Shaping a minibinder against the protease Prp

The starting design is a 93-residue minibinder that lays its third and fourth helices across a helix, neighbouring strands and a loop of its target, the ribosomal processing cysteine protease Prp from Bacteria candidate phyla. All structures and outcomes here are computed, not measured.

Target sequence: MVEVFFPRPVGTRLRLKVTGHARADTKGKDPVCAAVSALVQIFLGGMEREVQATVEGIFEEGLCDVQVAVKPSRQAEFTAISRVFRFGFEKLAQDYPSHIRIVN

Starting design: NPIPELDFKELEKLFDKDPKKAIEEAKEYLDELEEFVKNSKSQVAKKTVKMAQNKAEKLEKQVKKYPDEESKKAIKASLIASLSLAKQLVEMR

Backbone model:
Amino acid sequence: MVEVFFPRPVGTRLRLKVTGHARADTKGKDPVCAAVSALVQIFLGGMEREVQATVEGIFEEGLCDVQVAVKPSRQAEFTAISRVFRFGFEKLAQDYPSHIRIVN
Amino acid sequence: NPIPELDFKELEKLFDKDPKKAIEEAKEYLDELEEFVKNSKSQVAKKTVKMAQNKAEKLEKQVKKYPDEESKKAIKASLIASLSLAKQLVEMR
């Protein structure tokens, strides 16, 4: 079970926690975990590049627990990007309810 | 500086012929990406490369363990996706 904690930002800050998106032995067959991993990586990389976010915390295969922060001047963009990616995780959870749970 | 290049089509062909060598080549490419981002301010780029390195190690074990064609096809897809994502995030830094 992949668990996704992706709340609305509080001002210029967001905690993102995603766990269980890596399995020890799947014979290479793990499309749900691959999709989740890609969303996490693109979200964090995109935030760093597009709004110069700072990303601090744990970011490893199967375990992401990070704080994302931006300067106040980038808050509107930060919020908009967060909404786009939260929709993505919600859609995946809807499509794979036995594999992904939103735990906000 | 230009990002290290990889010919993904040639890597896929190599995987079909010799999966172990293809994964070894993938690991060498990831080592080049690691050196490339060594002094980058992007923590996500550095961690993404490390995640891809760990994934390649995992896939190497899986290809030895599951030699059937269906598993190899899935392992190849995972390897290519992991390399492509790592390269893209390094380019984004």
């Amino acid at each position: 079970m992949v668990e996704v904690f992706f709340p609305r930002p509080v001002g210029t800050r967001l905690r993102l926690k995603v766990t269980g998106h890596a399995r020890a032995d799947t014979k290479g067959k793990d499309p749900v975990c691959a999709a989740v991993s890609a969303l996490v990586q693109i979200f964090l990389g995109g935030m760093e590049r597009e709004v110069q976010a700072t990303v601090e915390g744990i970011f490893e295969e199967g375990l992401c627990d990070v704080q994302v922060a931006v300067k106040p001047s980038r808050q509107a963009e930060f919020t908009a990007i967060s909404r786009v990616f939260r929709f993505g995780f919600e859609k995946l959870a809807q499509d794979y309810p036995s594999h992904i749970r939103i735990v906000n | 500086n230009p990002i290290p290049e990889l010919d993904f089509k040639e890597l896929e062909k190599l995987f079909d012929k010799d999966p172990k060598k293809a994964i070894e080549e993938a690991k060498e490419y990831l080592d080049e990406l690691e050196e490339f981002v060594k002094n980058s301010k992007s923590q996500v780029a550095k961690k993404t490369v490390k995640m891809a390195q760990n994934k390649a190690e995992k896939l190497e074990k899986q290809v030895k363990k599951y030699p059937d064609e269906e598993s190899k096809k899935a392992i190849k897809a995972s390897l290519i996706a992991s390399l492509s994502l790592a390269k893209q995030l390094v380019e984004m830094r």

At one end of the interface, binder Val44 nestles between the target's helix and strands. In the middle, binder Met51, Leu85 and Leu89 surround target Gln41. At the other end, binder Gln62, Lys65, Tyr66, Glu70, Ala74 and Ser78 meet the target loop from Asp25 to Lys29. Each mutant is made from, and compared with, the best design so far, called the working design.

What does K58I+Q62L do? Binder Lys58 grazes target Glu61, and binder Gln62 hydrogen-bonds to the backbone of target Gly28. The mutant scores below the working design and cannot be placed reliably on the target. Leucine's side chain cannot form that hydrogen bond, which may contribute.

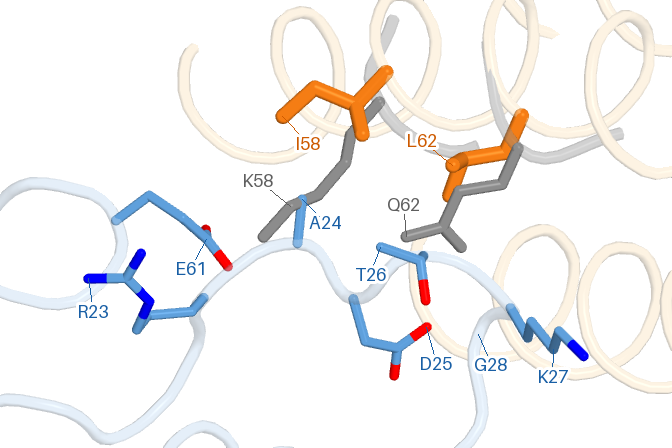
K58I and Q62L near target Gly28 and Glu61, with old side chains in gray, new ones in orange and target residues in blue. Here and below, any dashes link polar atoms that lie close in one sampled model; the text goes by what most predictions agree on, which may be fewer bonds.

How does V44R+L89M fare? Binder Val44 contacts target Leu44, Gly45, Glu48, Val55 and Phe59, while binder Leu89 rests on target Gln41. Computed binding goes down sharply, and no dependable pose emerges. A long, charged arginine probably fits poorly in valine's largely nonpolar niche, though this pair does not separate the replacements.

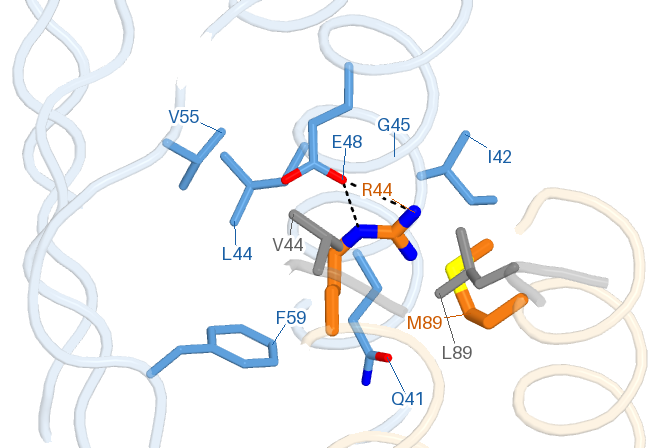
V44R and L89M with target Gln41, Leu44, Glu48 and Phe59.

What about S71A+S78T? Binder Ser71 brushes target Lys27, and binder Ser78 hydrogen-bonds to the backbone of target Gly28. The pair is predicted to destabilize the complex. Both contacts survive, but binder Lys65 and Tyr66 let go of target Asp25, suggesting a shift in how the loop is held.

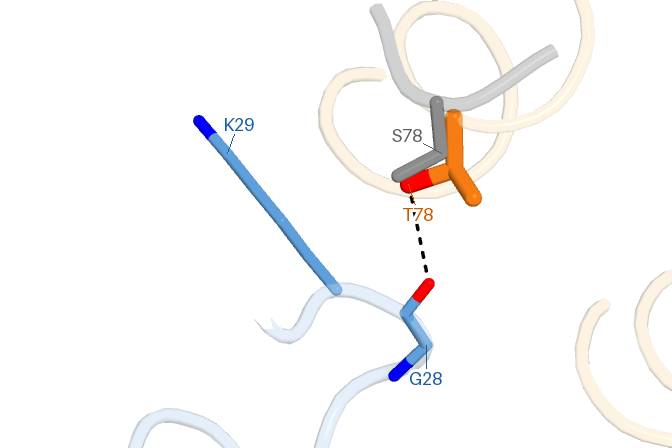
S78T beside target Gly28 and Lys29.

Which way does Q43N+M51E go? Binder Gln43 makes a backbone hydrogen bond to target Glu48, and binder Met51 lies against target Gln41, Phe59, Glu60 and Glu61. This mutant scores far below the working design, with its placement uncertain. One plausible cause is the exchange of nonpolar packing for a negative charge beside two target glutamates.

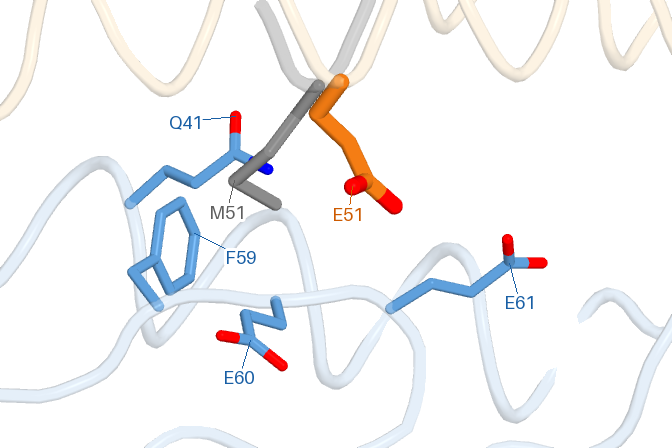
M51E among target Gln41, Phe59, Glu60 and Glu61.

What happens with K47H, where the binder's lysine lies along target Phe59? Computed binding goes down. There is no trustworthy pose to inspect, but a short, rigid histidine may not follow the aromatic surface as lysine's flexible chain does.

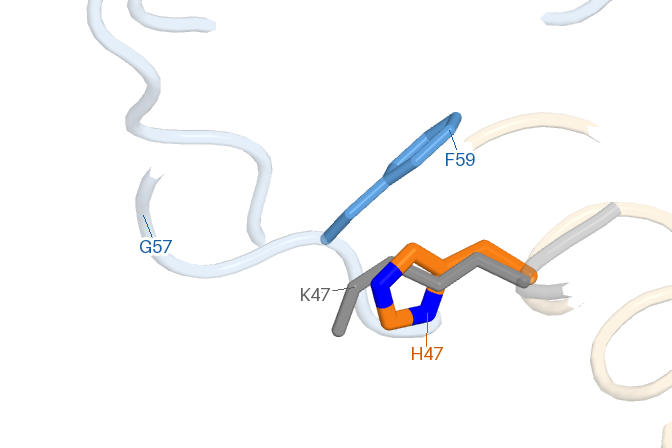
K47H near target Gly57 and Phe59.

What does V44I do in the niche between the target's helix and strands? It scores about level with the working design and is not kept. Isoleucine reproduces valine's packing and its backbone hydrogen bond to target Glu48, so the niche seems to accept an extra carbon without rewarding it.

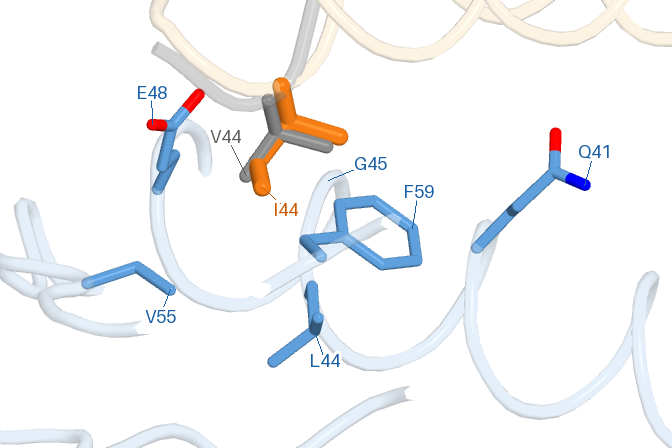
V44I against target Leu44, Gly45, Glu48, Val55 and Phe59.

How does K55I+L89A compare? Binder Lys55 only skims target Glu61, while binder Leu89 leans on target Gln41. The mutant is predicted to destabilize the complex greatly, and its docking is unresolved. Alanine may leave a gap at the target helix, or isoleucine may suit the acidic surroundings less than lysine.

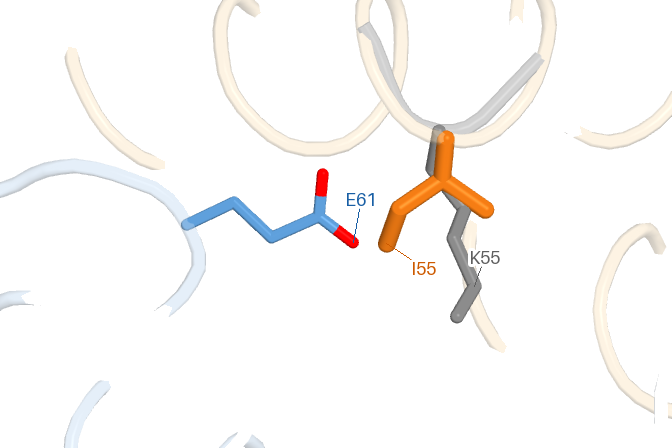
K55I near target Glu61, with the mutant overlaid on the earlier design's pose.

What follows from A74E+L89E? Binder Ala74 sits against target Gly28, and binder Leu89 against target Gln41. Computed binding drops steeply, leaving no reliable arrangement. Glutamate could crowd the loop at the first site or spoil nonpolar packing at the second.

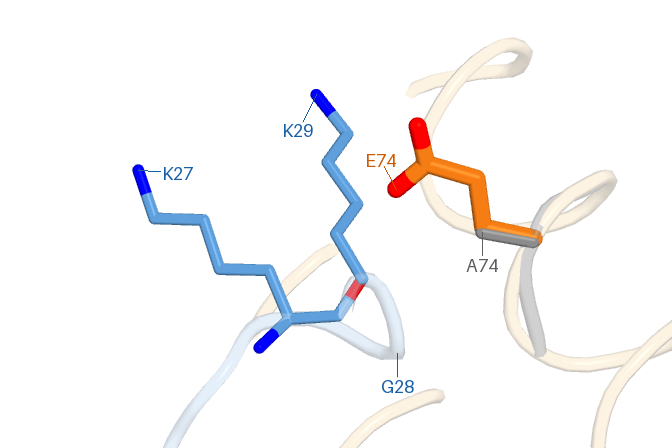
A74E by target Lys27, Gly28 and Lys29, with the mutant overlaid on the earlier design's pose.

And S42K, which replaces a binder loop serine hydrogen-bonded to target Glu48? It scores far below the working design and has no well-defined pose. Although lysine complements the glutamate's charge, the short reach and geometry of the hydroxyl probably matter more.

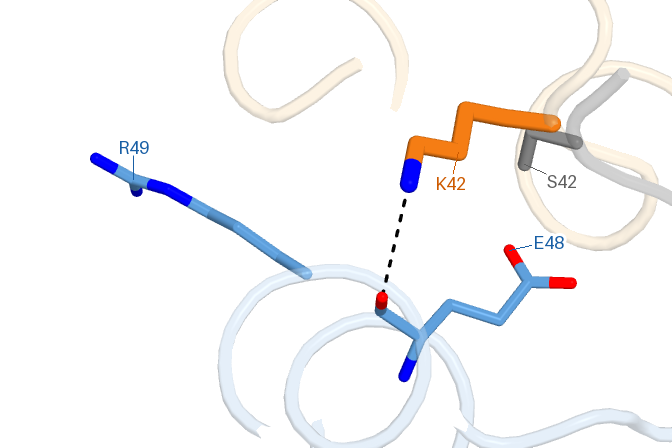
S42K beside target Glu48 and Arg49.

What does T48S change? Binder Thr48, on the third helix, makes only glancing contact with target Gln41 and Phe59. Computed binding goes up, and this becomes the working design. The serine hydrogen-bonds to target Gln41, and binder Met92 gains contact with target Gly45. Removing threonine's methyl group may free the hydroxyl to turn toward its partner.

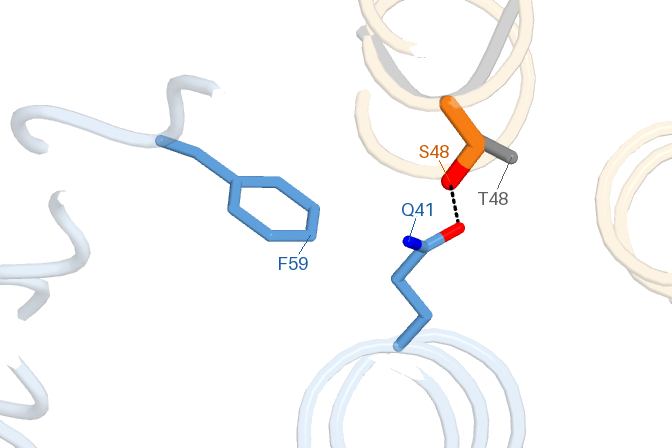
T48S with target Gln41 and Phe59.

How does K58R+L89M fare? In the working design, binder Lys58 now rests on target Glu61 and forms a salt bridge with it, while binder Leu89 still meets target Gln41. The pair is predicted to stabilize the complex and is carried forward. Arginine keeps the bridge and reaches target Ala24, and methionine adds target Ile42. Binder Gln62 also gains hydrogen bonds to the backbone of target Ala24 and Lys27, and binder Met92 settles against target Arg49. Longer reach may help at either replaced site. The result also points to V44R as the likelier problem in V44R+L89M.

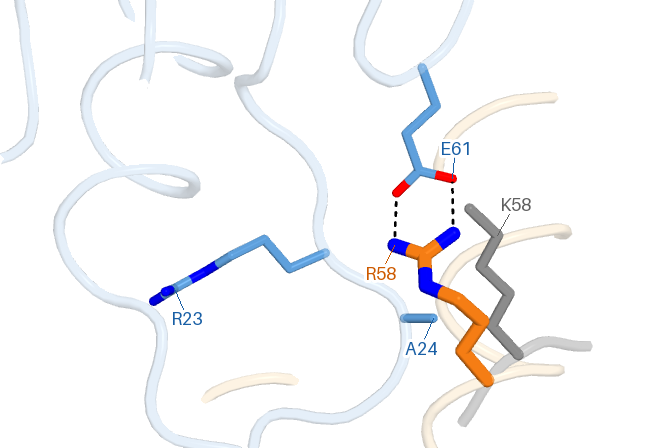
K58R with target Arg23, Ala24 and Glu61.

What about L85M, where the binder's leucine covers target Ala38, Gln41 and Ile42? Computed binding is essentially unchanged, and leucine stays. Methionine retains the first two contacts but not the third, and binder Glu70 loses its packing against target Lys29. Either nonpolar side chain appears adequate.

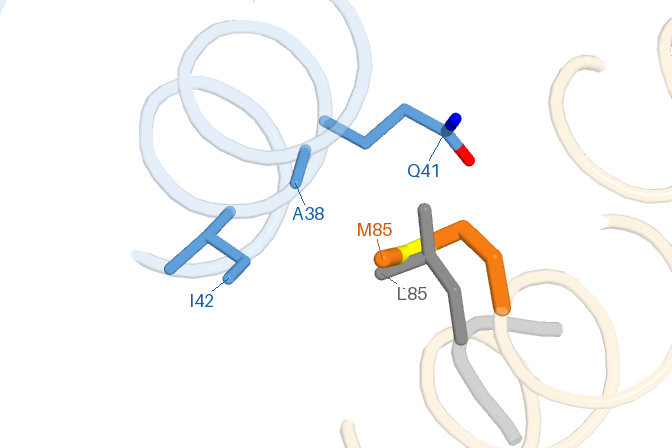
L85M facing target Ala38, Gln41 and Ile42.

Where does A74I+L85M+M89T land? Binder Ala74 touches target Gly28, and binder Leu85 and Met89 share target Gln41 and Ile42. The mutant scores far below the working design. Isoleucine merely brushes the loop, threonine loses target Ile42, and the new methionine keeps leucine's contacts. Binder Gln62 loses bonds to target Ala24 and Lys27, and binder Val44 leaves target Phe59, although binder Lys55 gains a salt bridge to target Glu61. Since L85M alone is neutral, the other replacements are the likelier causes.

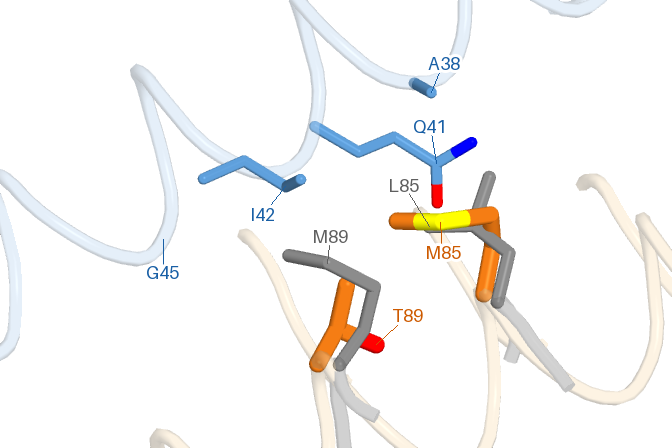
L85M and M89T along target Ala38, Gln41, Ile42 and Gly45.

What does Q43N+V44K do? Both binder residues make backbone hydrogen bonds to target Glu48, and the valine fills its niche. The prediction is a strongly destabilized complex with no settled pose. As with arginine, a long, charged side chain at binder position 44 is a likely liability, though asparagine may share the blame.

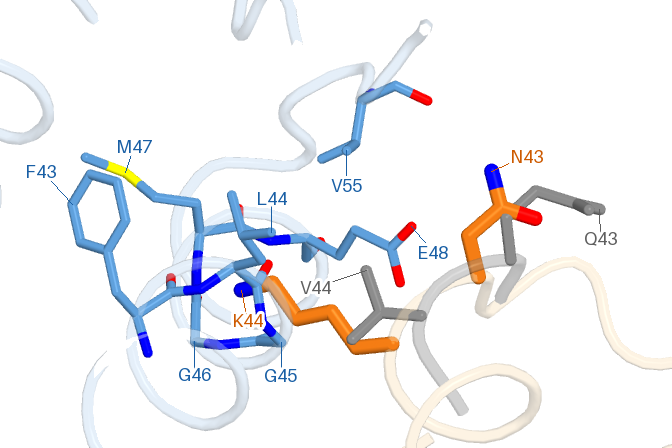
Q43N and V44K near target Leu44, Glu48 and Val55, with the mutant overlaid on the earlier design's pose.

How does L6K+Q43K+E69D compare? Binder Leu6 and Glu69 have no lasting contact with the target, while binder Gln43 has its backbone bond to target Glu48. The mutant scores above the working design and takes its place. Binder Lys43 keeps that bond and adds a salt bridge to target Glu56, whereas the other new residues stay off the interface. The bridge is a plausible explanation, but it is not tested alone.

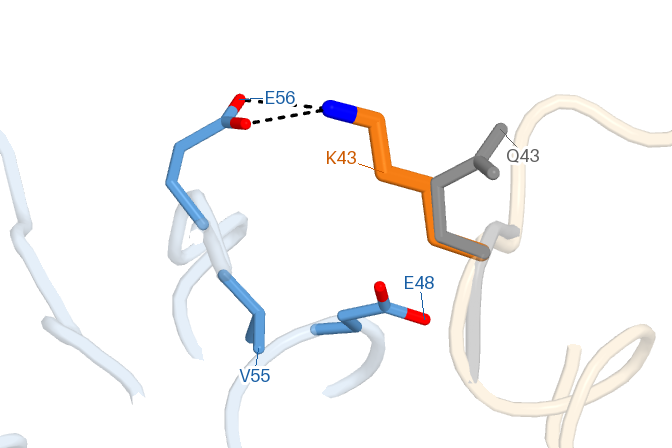
Q43K with target Glu48, Val55 and Glu56.

What comes of K43Q+Q62E+A74S? Binder Lys43 pairs with target Glu56, binder Gln62 bonds to the backbone of target Ala24, Lys27 and Gly28, and binder Ala74 touches target Gly28 and Lys29. Computed binding goes down. The Glu56 bridge disappears, glutamate scarcely reaches Gly28, and serine retains only Lys29. Binder Lys65 and Tyr66 also lose their polar bonds to target Asp25, and binder Val44 leaves target Phe59. Unlike glutamine, charged glutamate cannot donate side-chain hydrogen bonds, which may explain part of the loss.

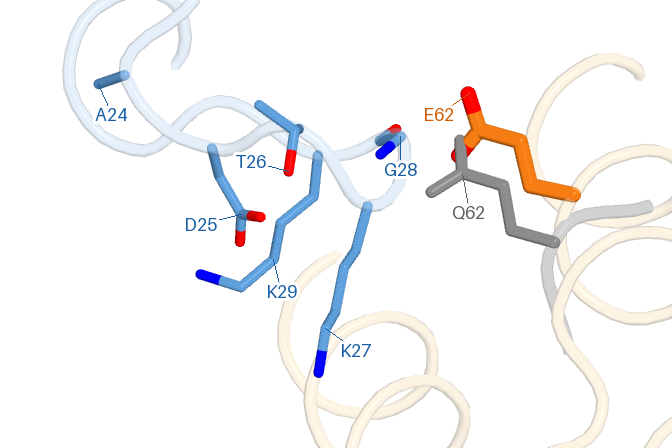
Q62E beside target residues Ala24 through Lys29.

And S48Q+A74S+M92F? Binder Ser48 bonds to target Gln41, binder Ala74 meets the loop, and binder Met92 lies over target Gly45 and Arg49. Computed binding falls a long way, and the mutant's position is unclear. Glutamine may be too long for serine's place, or phenylalanine too rigid for methionine's, but the three effects cannot be separated.

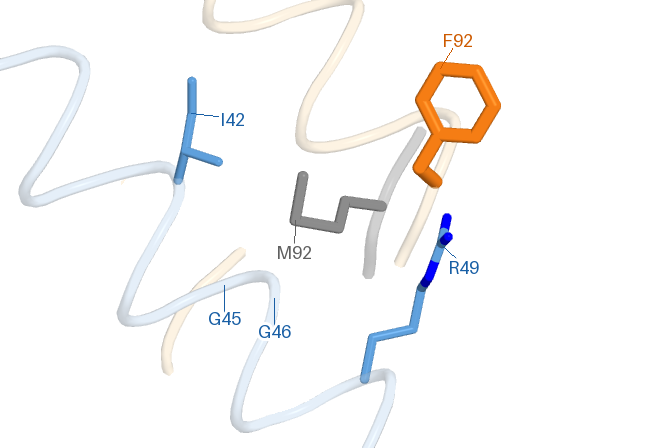
M92F near target Ile42, Gly45, Gly46 and Arg49.

Which way does A74I+R93N go? Binder Ala74 fits against target Gly28 and Lys29, and the binder's terminal Arg93 grazes target Arg49. The pair is predicted to destabilize the complex severely. Isoleucine contacts target Lys27 instead, while asparagine only skims the target helix. Binder Gln62 loses bonds to target Lys27 and Gly28, and binder Lys65 its bridge to target Asp25. New contacts, including a salt bridge from binder Asp68 to target Lys27, do not compensate. Both mutants carrying A74I disturb the loop contacts, suggesting that bulk is unwelcome there.

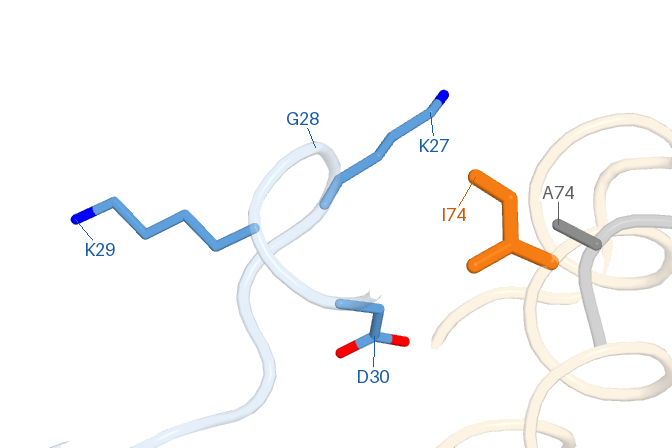
A74I with target Lys27, Gly28, Lys29 and Asp30.

What does V63A+R93Q do? Binder Val63 has no persistent target contact, and binder Arg93 just reaches target Arg49. Computed binding goes up, and both replacements are kept. Neither new residue steadily touches the target, so the contacts do not explain the gain.

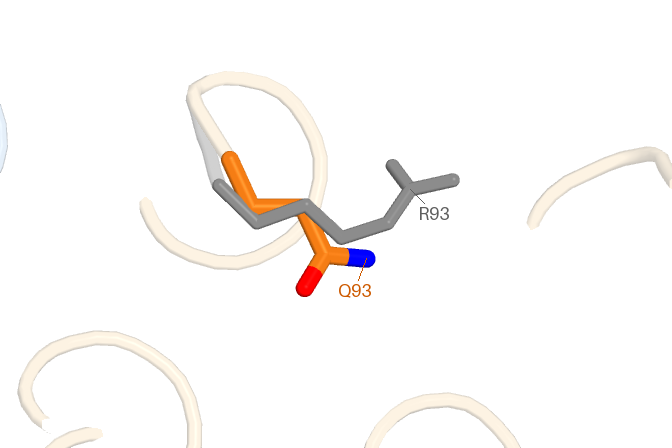
R93Q, with no target residue near enough to draw.

This mutant is the best design overall and scores far above the start. It carries L6K+Q43K+T48S+K58R+V63A+E69D+L89M+R93Q, and its interface is predicted with confidence.

Final design: NPIPEKDFKELEKLFDKDPKKAIEEAKEYLDELEEFVKNSKSKVAKKSVKMAQNKAERLEKQAKKYPDDESKKAIKASLIASLSLAKQMVEMQ

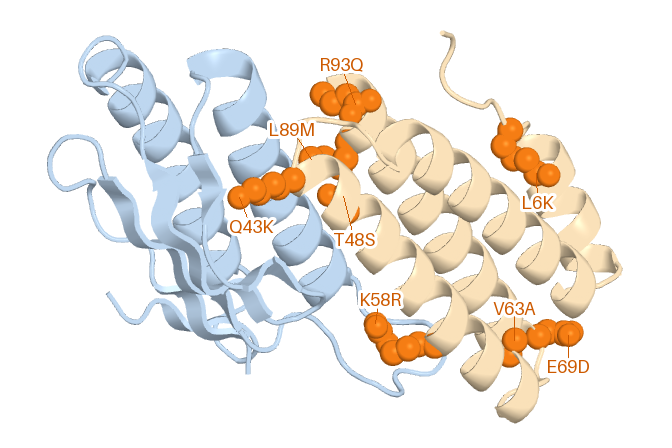
The whole final complex, with the target pale blue, the binder pale orange and side chains that differ from the start as orange spheres.

Against this target's helix and strands, the predictions favor nonpolar binder side chains: valine or isoleucine at position 44, methionine at 51, 89 and 92, and leucine or methionine at 85. Among these they favor small hydroxyls, with binder Ser42 bonding to target Glu48 and binder Ser48 to target Gln41. In the best design, binder Lys43, Lys47 and Arg58 pair with target Glu56, Glu60 and Glu61, respectively. The target loop is held through its backbone by binder Gln62 and Ser78, and through Asp25 by binder Lys65 and Tyr66, with the small binder Ala74 alongside.

Single replacements in the binder argue against lysine at 42 and histidine at 47. Less certainly, because the evidence comes from combined replacements, the predictions also disfavor charge at 44, 51 or 89, short side chains at 89, bulk at 74, and the loss of glutamine's hydrogen-bond donor at 62.